The target is a bacterial nitroreductase: MFRAACLALAALAAGCTLEPSGERPGFGLSGEVARQPVSDWSFTDAIEEILIETQTGYGVPHSVTIWCVAIDGHLYVGASAPDFPKERYWVGNVRRDPDVRLKIDDRIYERRLELISDPARTDVVNRAFGRKYHYDVDEDTDPVVYFRVVGRS

Our starting design is a 66-residue minibinder: MLSDEERLELALQKMDPLDREAFLDYYQIYQESDGKLSKLQREAIKRVYNYFYRKYSGDEEYDFDL

This is the structural model for those sequences.
């Protein structure tokens, strides 16, 4: 931060940003970073879609539109994998680097995604997605990958 | 000398399926932009093109001009 030009535009948050649109992915997400802890994510019950930004191996962030569900104040995200073992690209990015940025109601939340590997917990989350998004989880047997949204250490 | 488009086509033939899907999304962003990307956005796409091309072509110094 010490070159004279560093006081100029380079020191501003002029990152490489592009928000997802429809099925098209984006780059870095723009927005004010929410710095206060969130003790209860249930406000997301009224929010159908959120954005997730993940890190890639090529130095440009990748972002997409995803679903989310809150259970007992905890936030969960994930995806189906109908072509298992092939997963959605962002899931692979999270497996490599679980530190993500979530954009919810125009605010950025810097968080970590914790993989849910316990089948009973997976079933609870899966049923919560079915309730929120109005589909029958007993008839949709595609593999799923779910994460809990936690704080960064 | 191969054109940029010929280089991309050769790399696409060699790409793993997931890398190919990711690359084609960025290719579509560039094609649909109609010149409206910012300088930083074009630089990001250039980094993506360079990364995938270099990974699959063996030409590790090639630098796309977008």
């Amino acid at each position: 931060m010490f070159r004279a030009a560093c006081l100029a535009l380079a020191a501003l948050a002029a990152g490489c940003t592009l928000e997802p649109s429809g099925e098209r992915p984006g780059f870095g997400l723009s927005g004010e970073v929410a710095r206060q802890p969130v003790s209860d994510w249930s406000f997301t019950d009224a929010i159908e879609e959120i954005l997730i930004e993940t890190q890639t191996g090529y130095g440009v962030p990748h972002s997409v539109t995803i679903w989310c569900v809150a259970i007992d104040g905890h936030l969960y995200v994930g995806a189906s994998a109908p072509d298992f073992p092939k997963e959605r690209y962002w899931v692979g990015n999270v497996r490599r680097d679980p530190d993500v940025r979530l954009k919810i109601d125009d605010r950025i939340y810097e968080r970590r995604l914790e993989l849910i590997s316990d089948p009973a917990r997976t079933d609870v989350v899966n049923r919560a997605f079915g309730r929120k998004y109005h589909y029958d989880v007993d008839e949709d047997t595609d593999p799923v990958v779910y994460f809990r949204v936690v704080g960064r250490s | 000398m191969l054109s940029d488009e010929e280089r991309l086509e050769l790399a696409l033939q060699k790409m793993d399926p997931l890398d190919r899907e990711a690359f084609l999304d960025y290719y579509q962003i560039y094609q649909e932009s109609d010149g409206k990307l910012s300088k930083l956005q074009r630089e990001a796409i250039k980094r993506v093109y360079n990364y995938f091309y270099r990974k699959y072509s063996g030409d590790e110094e090639y630098d796309f001009d977008l």

The site is made mostly of loops. The binder's second and third helices meet a hydrophobic patch around target Phe27, Tyr58 and Val60, and the second also reaches target Arg24, Pro25, Lys86 and Tyr89. All structures and outcomes here are computed rather than measured, so real binding may differ.

We begin on helix 2, where binder Asp25 rests on target Pro25, and binder Ile29 on target Leu18 and Arg24. Can you tell me whether D25F+I29E improves predicted affinity? No, it drops, and the starting design remains the current lead. The mutant cannot be placed reliably, so contacts offer no explanation, though putting a charge where isoleucine was packed may be costly.

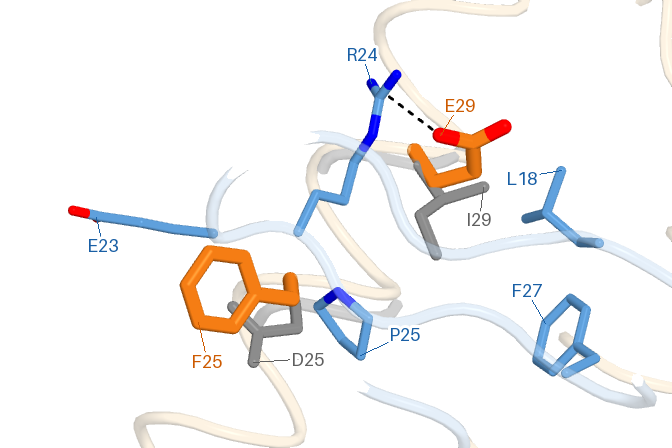
D25F+I29E near target Leu18, Arg24 and Pro25, with old side chains gray, new ones orange and target residues blue. Throughout, dashed lines are the polar contacts of just the one model drawn; some don't hold up in repeat predictions, and the text doesn't count them.

Binder Leu18 only grazes target Lys86, Glu87 and Tyr89, while binder Tyr26 lies against target Phe27, Tyr58 and His62, hydrogen bonding to that tyrosine. Should we expect L18Y+Y26F to leave binding intact, or change it? The prediction changes for the better, and this becomes the current lead. The new Tyr18 meets target Glu87, Tyr89 and Gly92 and hydrogen bonds to the Tyr89 backbone. Binder Phe26 gives up a hydrogen bond but adds target Val60 to its neighbours. Either ring could account for the gain.

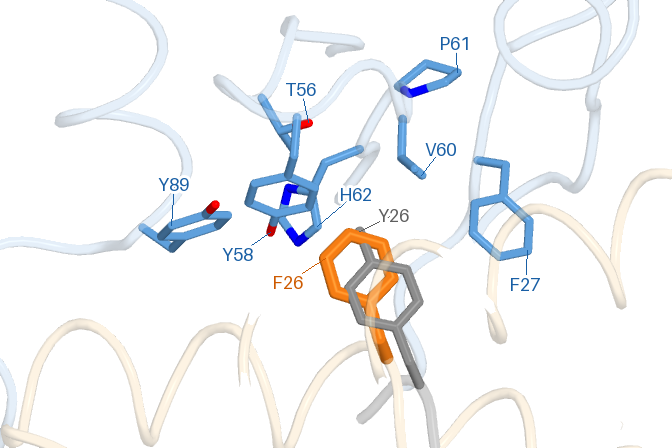
Y26F among target Phe27, Tyr58, Val60 and His62.

Binder Leu24 has no lasting contact, and binder Ala44, on helix 3, touches target Phe27. Would L24E+A44D count as affinity maturation in the model? No, it erodes predicted affinity severely. No dependable complex emerges, but a plausible culprit is the aspartate, a charge beside a hydrophobic ring.

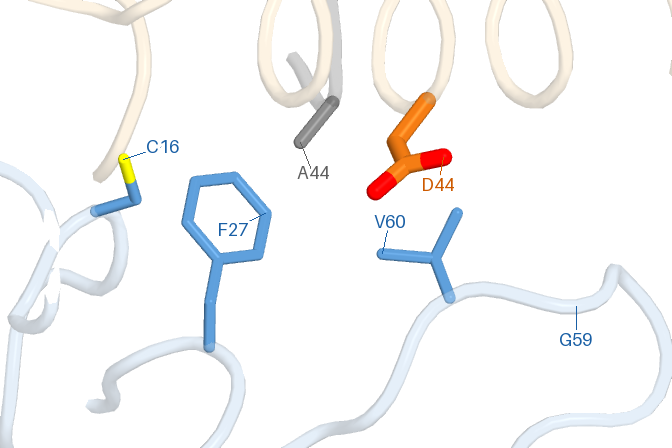
A44D near target Cys16, Phe27 and Val60.

Binder Phe26 nestles among target Phe27, Tyr58, Val60 and His62, and binder Arg47 leans on that valine from helix 3. Does F26M+R47V make a better or a worse predicted binder? A far worse one. Met26 keeps only target Phe27, while Val47 touches target Leu12 and Val60. A flexible chain probably cannot cover the patch as a flat ring does.

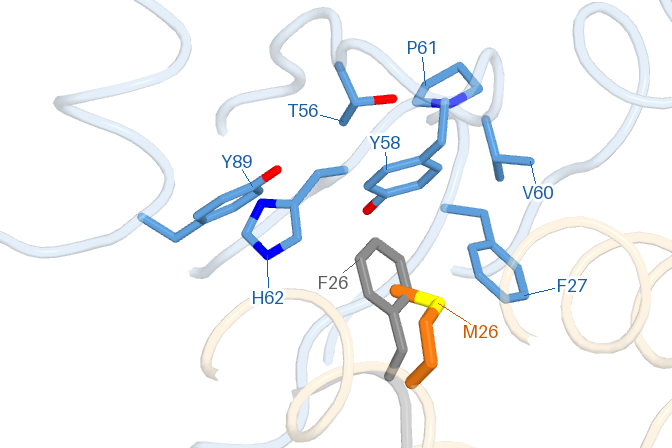
F26M among target Phe27, Tyr58, Val60 and His62.

Take the same binder pair, Phe26 in the hydrophobic patch and Arg47 on target Val60. Is F26L+R47L predicted to make the binder stickier? No, it is expected to be much less sticky, and its placement is uncertain. Hydrophobicity alone seems insufficient at position 26, although both of these mutants also remove the arginine.

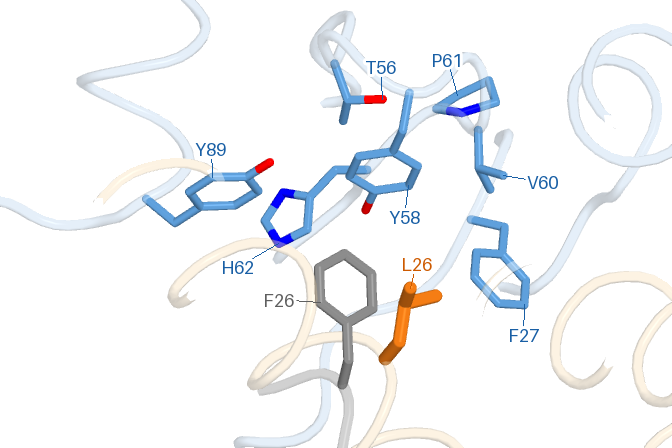
F26L among target Phe27, Tyr58, Val60 and His62.

Binder Tyr18 holds the backbone of target Tyr89, and binder Ala44 sits against target Phe27. Would Y18S+A44Q be expected to bind better or worse than the current lead? Worse, by the prediction. Ser18 loses steady contact, while Gln44 reaches target Phe27 and Val60. Serine is probably too short to stand in for the ring.

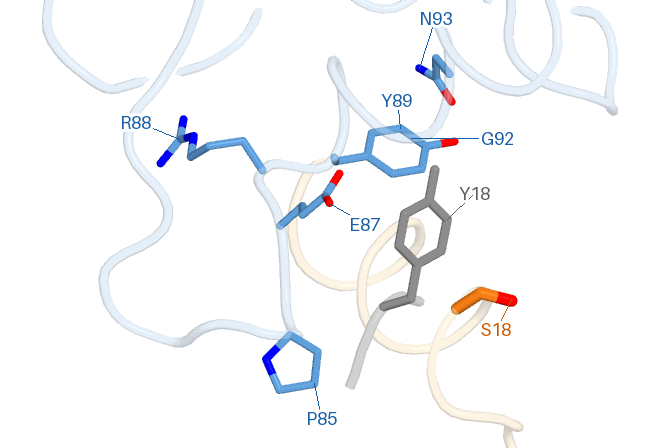
Y18S near target Glu87, Tyr89 and Gly92.

Stay with binder Tyr18 and Ala44, against target Tyr89 and Phe27 respectively. Does Y18R+A44T improve computed affinity? No, it falls. Arg18 touches target Tyr89 and hydrogen bonds to target Asn93, but comes close to the positive target Arg96. Thr44 meets target Cys16, Phe27 and Val60. Charge repulsion may contribute, as may crowding, since binder Phe26 loses target His62.

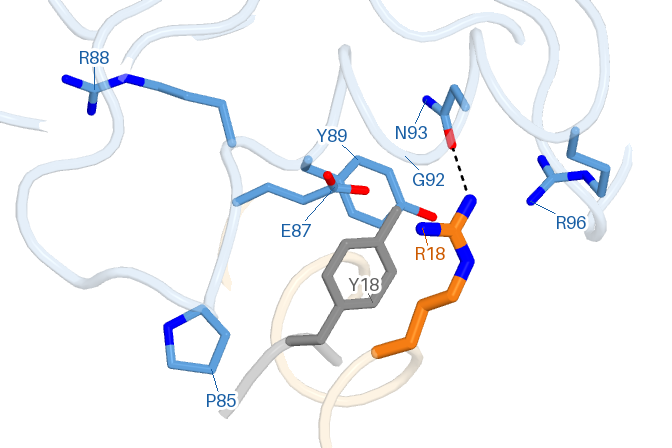
Y18R near target Tyr89, Asn93 and Arg96.

Binder Glu21, on helix 2, forms a salt bridge with target Arg88, and binder Tyr51, on helix 3, lies against target Tyr58. Should we expect E21Y+Y51A to preserve binding or alter it? Predicted binding changes greatly for the worse. Tyr21 trades the salt bridge for contact with target Phe84, and Ala51 still touches target Tyr58, with far less surface to offer. Both losses could matter.

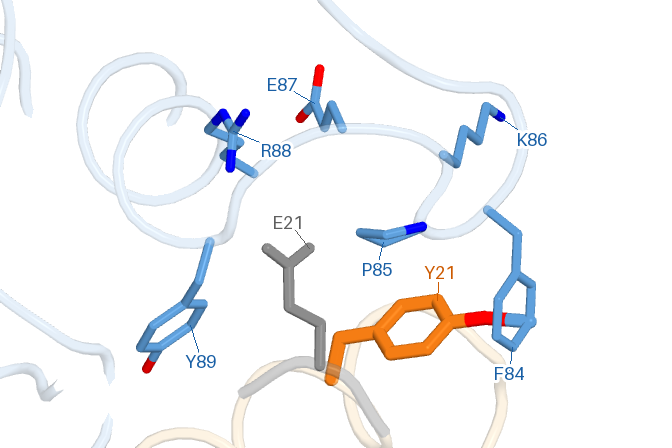
E21Y near target Phe84, Lys86 and Arg88.

On helix 3, binder Leu40 touches target Leu12 and Cys16, and binder Val48 touches target Val60. Would L40Y+V48A mature the predicted affinity? No, it erodes it. Tyr40 lies on target Gly15 and Cys16, Ala48 meets target Tyr58, and binder Phe26 loses target His62. Adding bulk at one spot and removing it at another may shift how the helices sit.

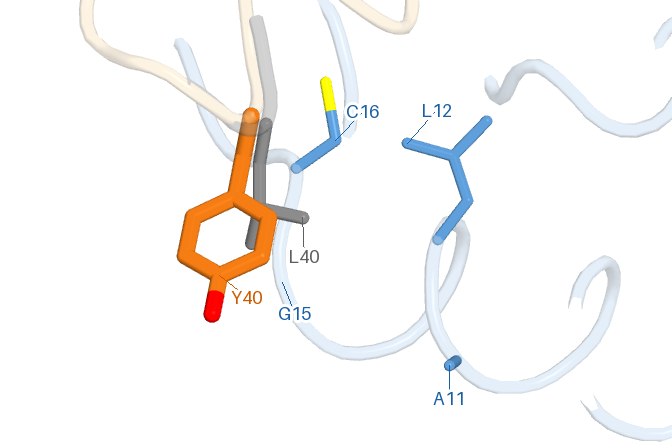
L40Y near target Leu12, Gly15 and Cys16.

Binder Glu32 makes a salt bridge from helix 2 to target Arg24, and binder Phe52 reaches from helix 3 to target Tyr58. How would you judge E32L+F52V, a better or a worse predicted binder? Much worse. There is no trustworthy arrangement to inspect, but giving up a charge pair and an aromatic contact together is a reasonable explanation.

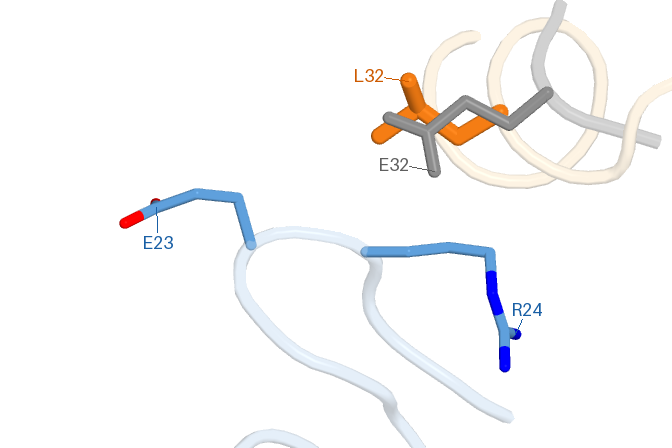
E32L beside target Glu23 and Arg24.

Binder Ala22, on helix 2, presses on target Tyr89, and binder Leu40 on target Leu12 and Cys16. Is A22G+L40A likely to be stickier in the model? Yes, it is predicted to be much stickier, and both mutations join the current lead. Gly22 and Ala40 only brush the target, but binder Glu21 gains a salt bridge to target Lys86, packing against target Tyr89 and a hydrogen bond to its backbone. Glycine usually destabilizes a helix, yet here one or both smaller residues may let their neighbours settle closer.

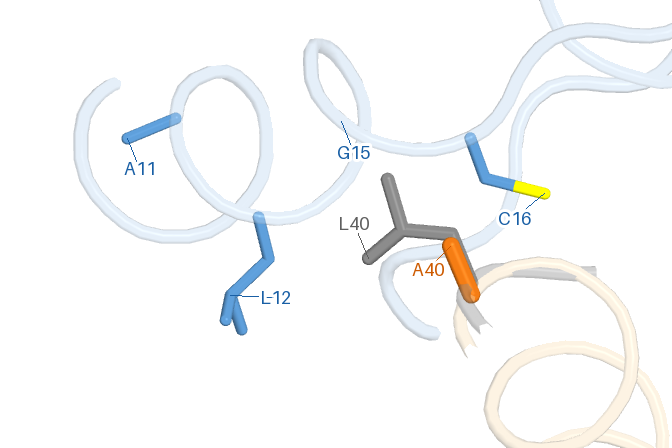
L40A near target Leu12, Gly15 and Cys16.

Binder Lys39 and Glu43, on helix 3, have no consistent partner on the target. Would K39E+E43A be expected to bind better or worse than the current lead? Neither, as the prediction is about the same, and we keep the lead. Both new residues touch target Leu12, apparently too peripheral a contact to matter.

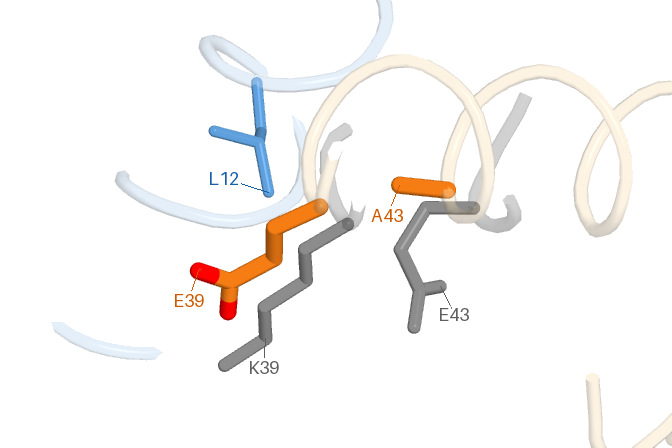
K39E+E43A beside target Leu12.

Like Glu43, the binder's loop residue Asp63 makes no regular contact. Can you say whether E43A+D63E improves predicted affinity? No, it holds steady, and neither mutation is kept. The replacements do not engage the target either, which probably explains the indifference.

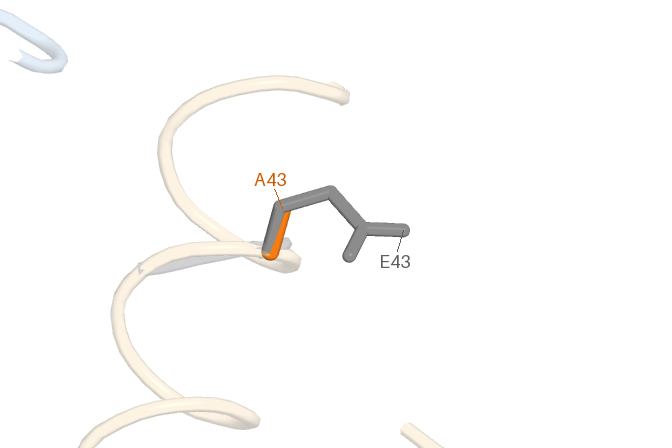
E43A, with no target residue near enough to draw.

Binder Gln28 rests on target Arg24 from helix 2, and binder Tyr51 on target Tyr58. Should we expect binding to stay as it is with Q28Y+Y51E, or to change? It is predicted to worsen sharply. Tyr28 finds no stable partner, while Glu51 remains against target Tyr58. A carboxylate is probably a poor substitute for a ring there, though the lost arginine contact may also count.

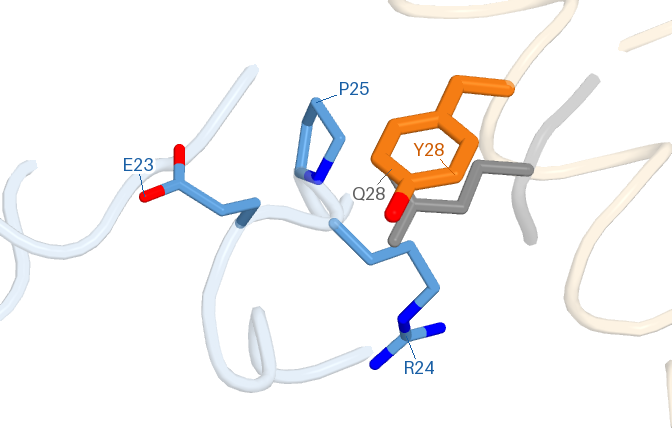
Q28Y near target Glu23, Arg24 and Pro25.

Binder Gly22 scarcely reaches target Tyr89, while binder Tyr51 flanks target Tyr58. Would you call G22M+Y51M affinity maturing in the model? No, it erodes predicted affinity heavily. Met51 keeps target Tyr58, and Met22 touches target Thr56, Tyr58 and Tyr89. However, binder Tyr18 loses its hydrogen bond to target Tyr89, and binder Pro17 and Glu21 lose target Lys86. Bulk at position 22 may wedge this end of the helix away.

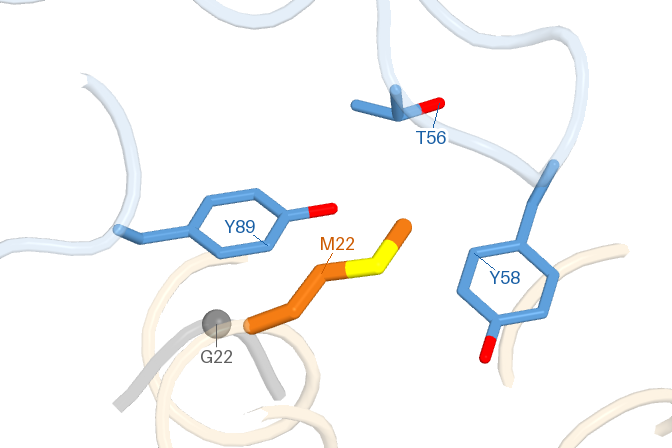
G22M among target Thr56, Tyr58 and Tyr89.

Binder Tyr18 now covers target Tyr89 and Gly92 and hydrogen bonds to target Tyr89 and Asn93. Binder Asp25 touches target Pro25 and hydrogen bonds to target His62. Would Y18T+D25R be predicted to bind better or worse than the current lead? Far worse. Thr18 hardly reaches target Tyr89, Arg25 keeps target Pro25 without the hydrogen bond, and binder Glu21 loses its bridge to target Lys86. The polar network along helix 2 seems to loosen.

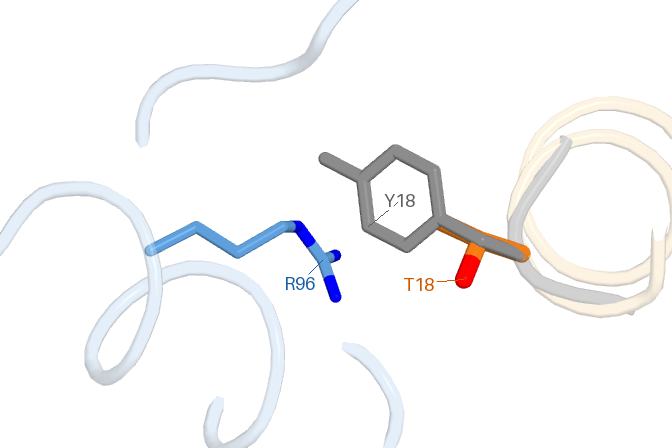
Y18T near target Arg96, with the old binder laid onto the new pose.

The best design overall carries L18Y+A22G+Y26F+L40A. It has a confidently modelled interface and is predicted to bind far better than the start: MLSDEERLELALQKMDPYDREGFLDFYQIYQESDGKLSKAQREAIKRVYNYFYRKYSGDEEYDFDL

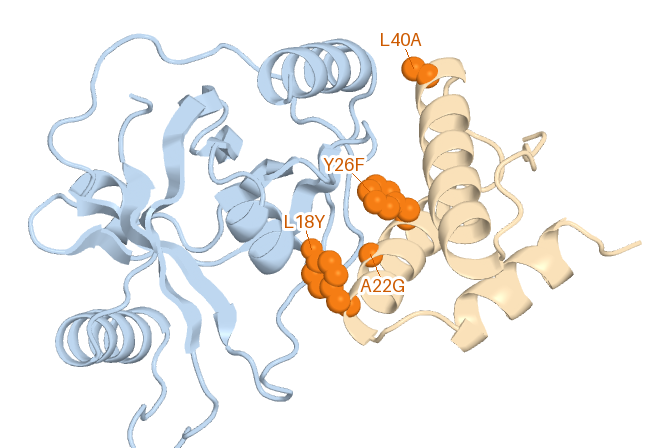
The whole final complex, with the target pale blue, the binder pale orange and side chains that differ from the start as orange spheres.

So what does this target want? Every mutant changes two residues, so preferences at single positions are inferences. On binder helix 2, the predictions favor tyrosine at 18, for packing and hydrogen bonds around target Tyr89 and Asn93, and phenylalanine at 26 in the hydrophobic patch, supported by a nonpolar Ile29. They favor acidic side chains at 21, facing target Lys86 and Arg88, at 25, facing target His62, and at 32, facing target Arg24.

On helix 3, they favor keeping binder Arg47 and Val48 against target Val60, and aromatic rings at 51 and 52 against target Tyr58. Binder Gln41 and Ile45 also meet target Phe27 but are untested, while positions 39 and 43, like 63 in the loop, appear tolerant.

The predictions also favor small residues at binder positions 22, 40 and 44. They disfavor new acids against the hydrophobic patch, a positive charge near target Arg96, replacing interface rings with nonaromatic side chains, and bulk that gains contacts of its own at its neighbours' expense.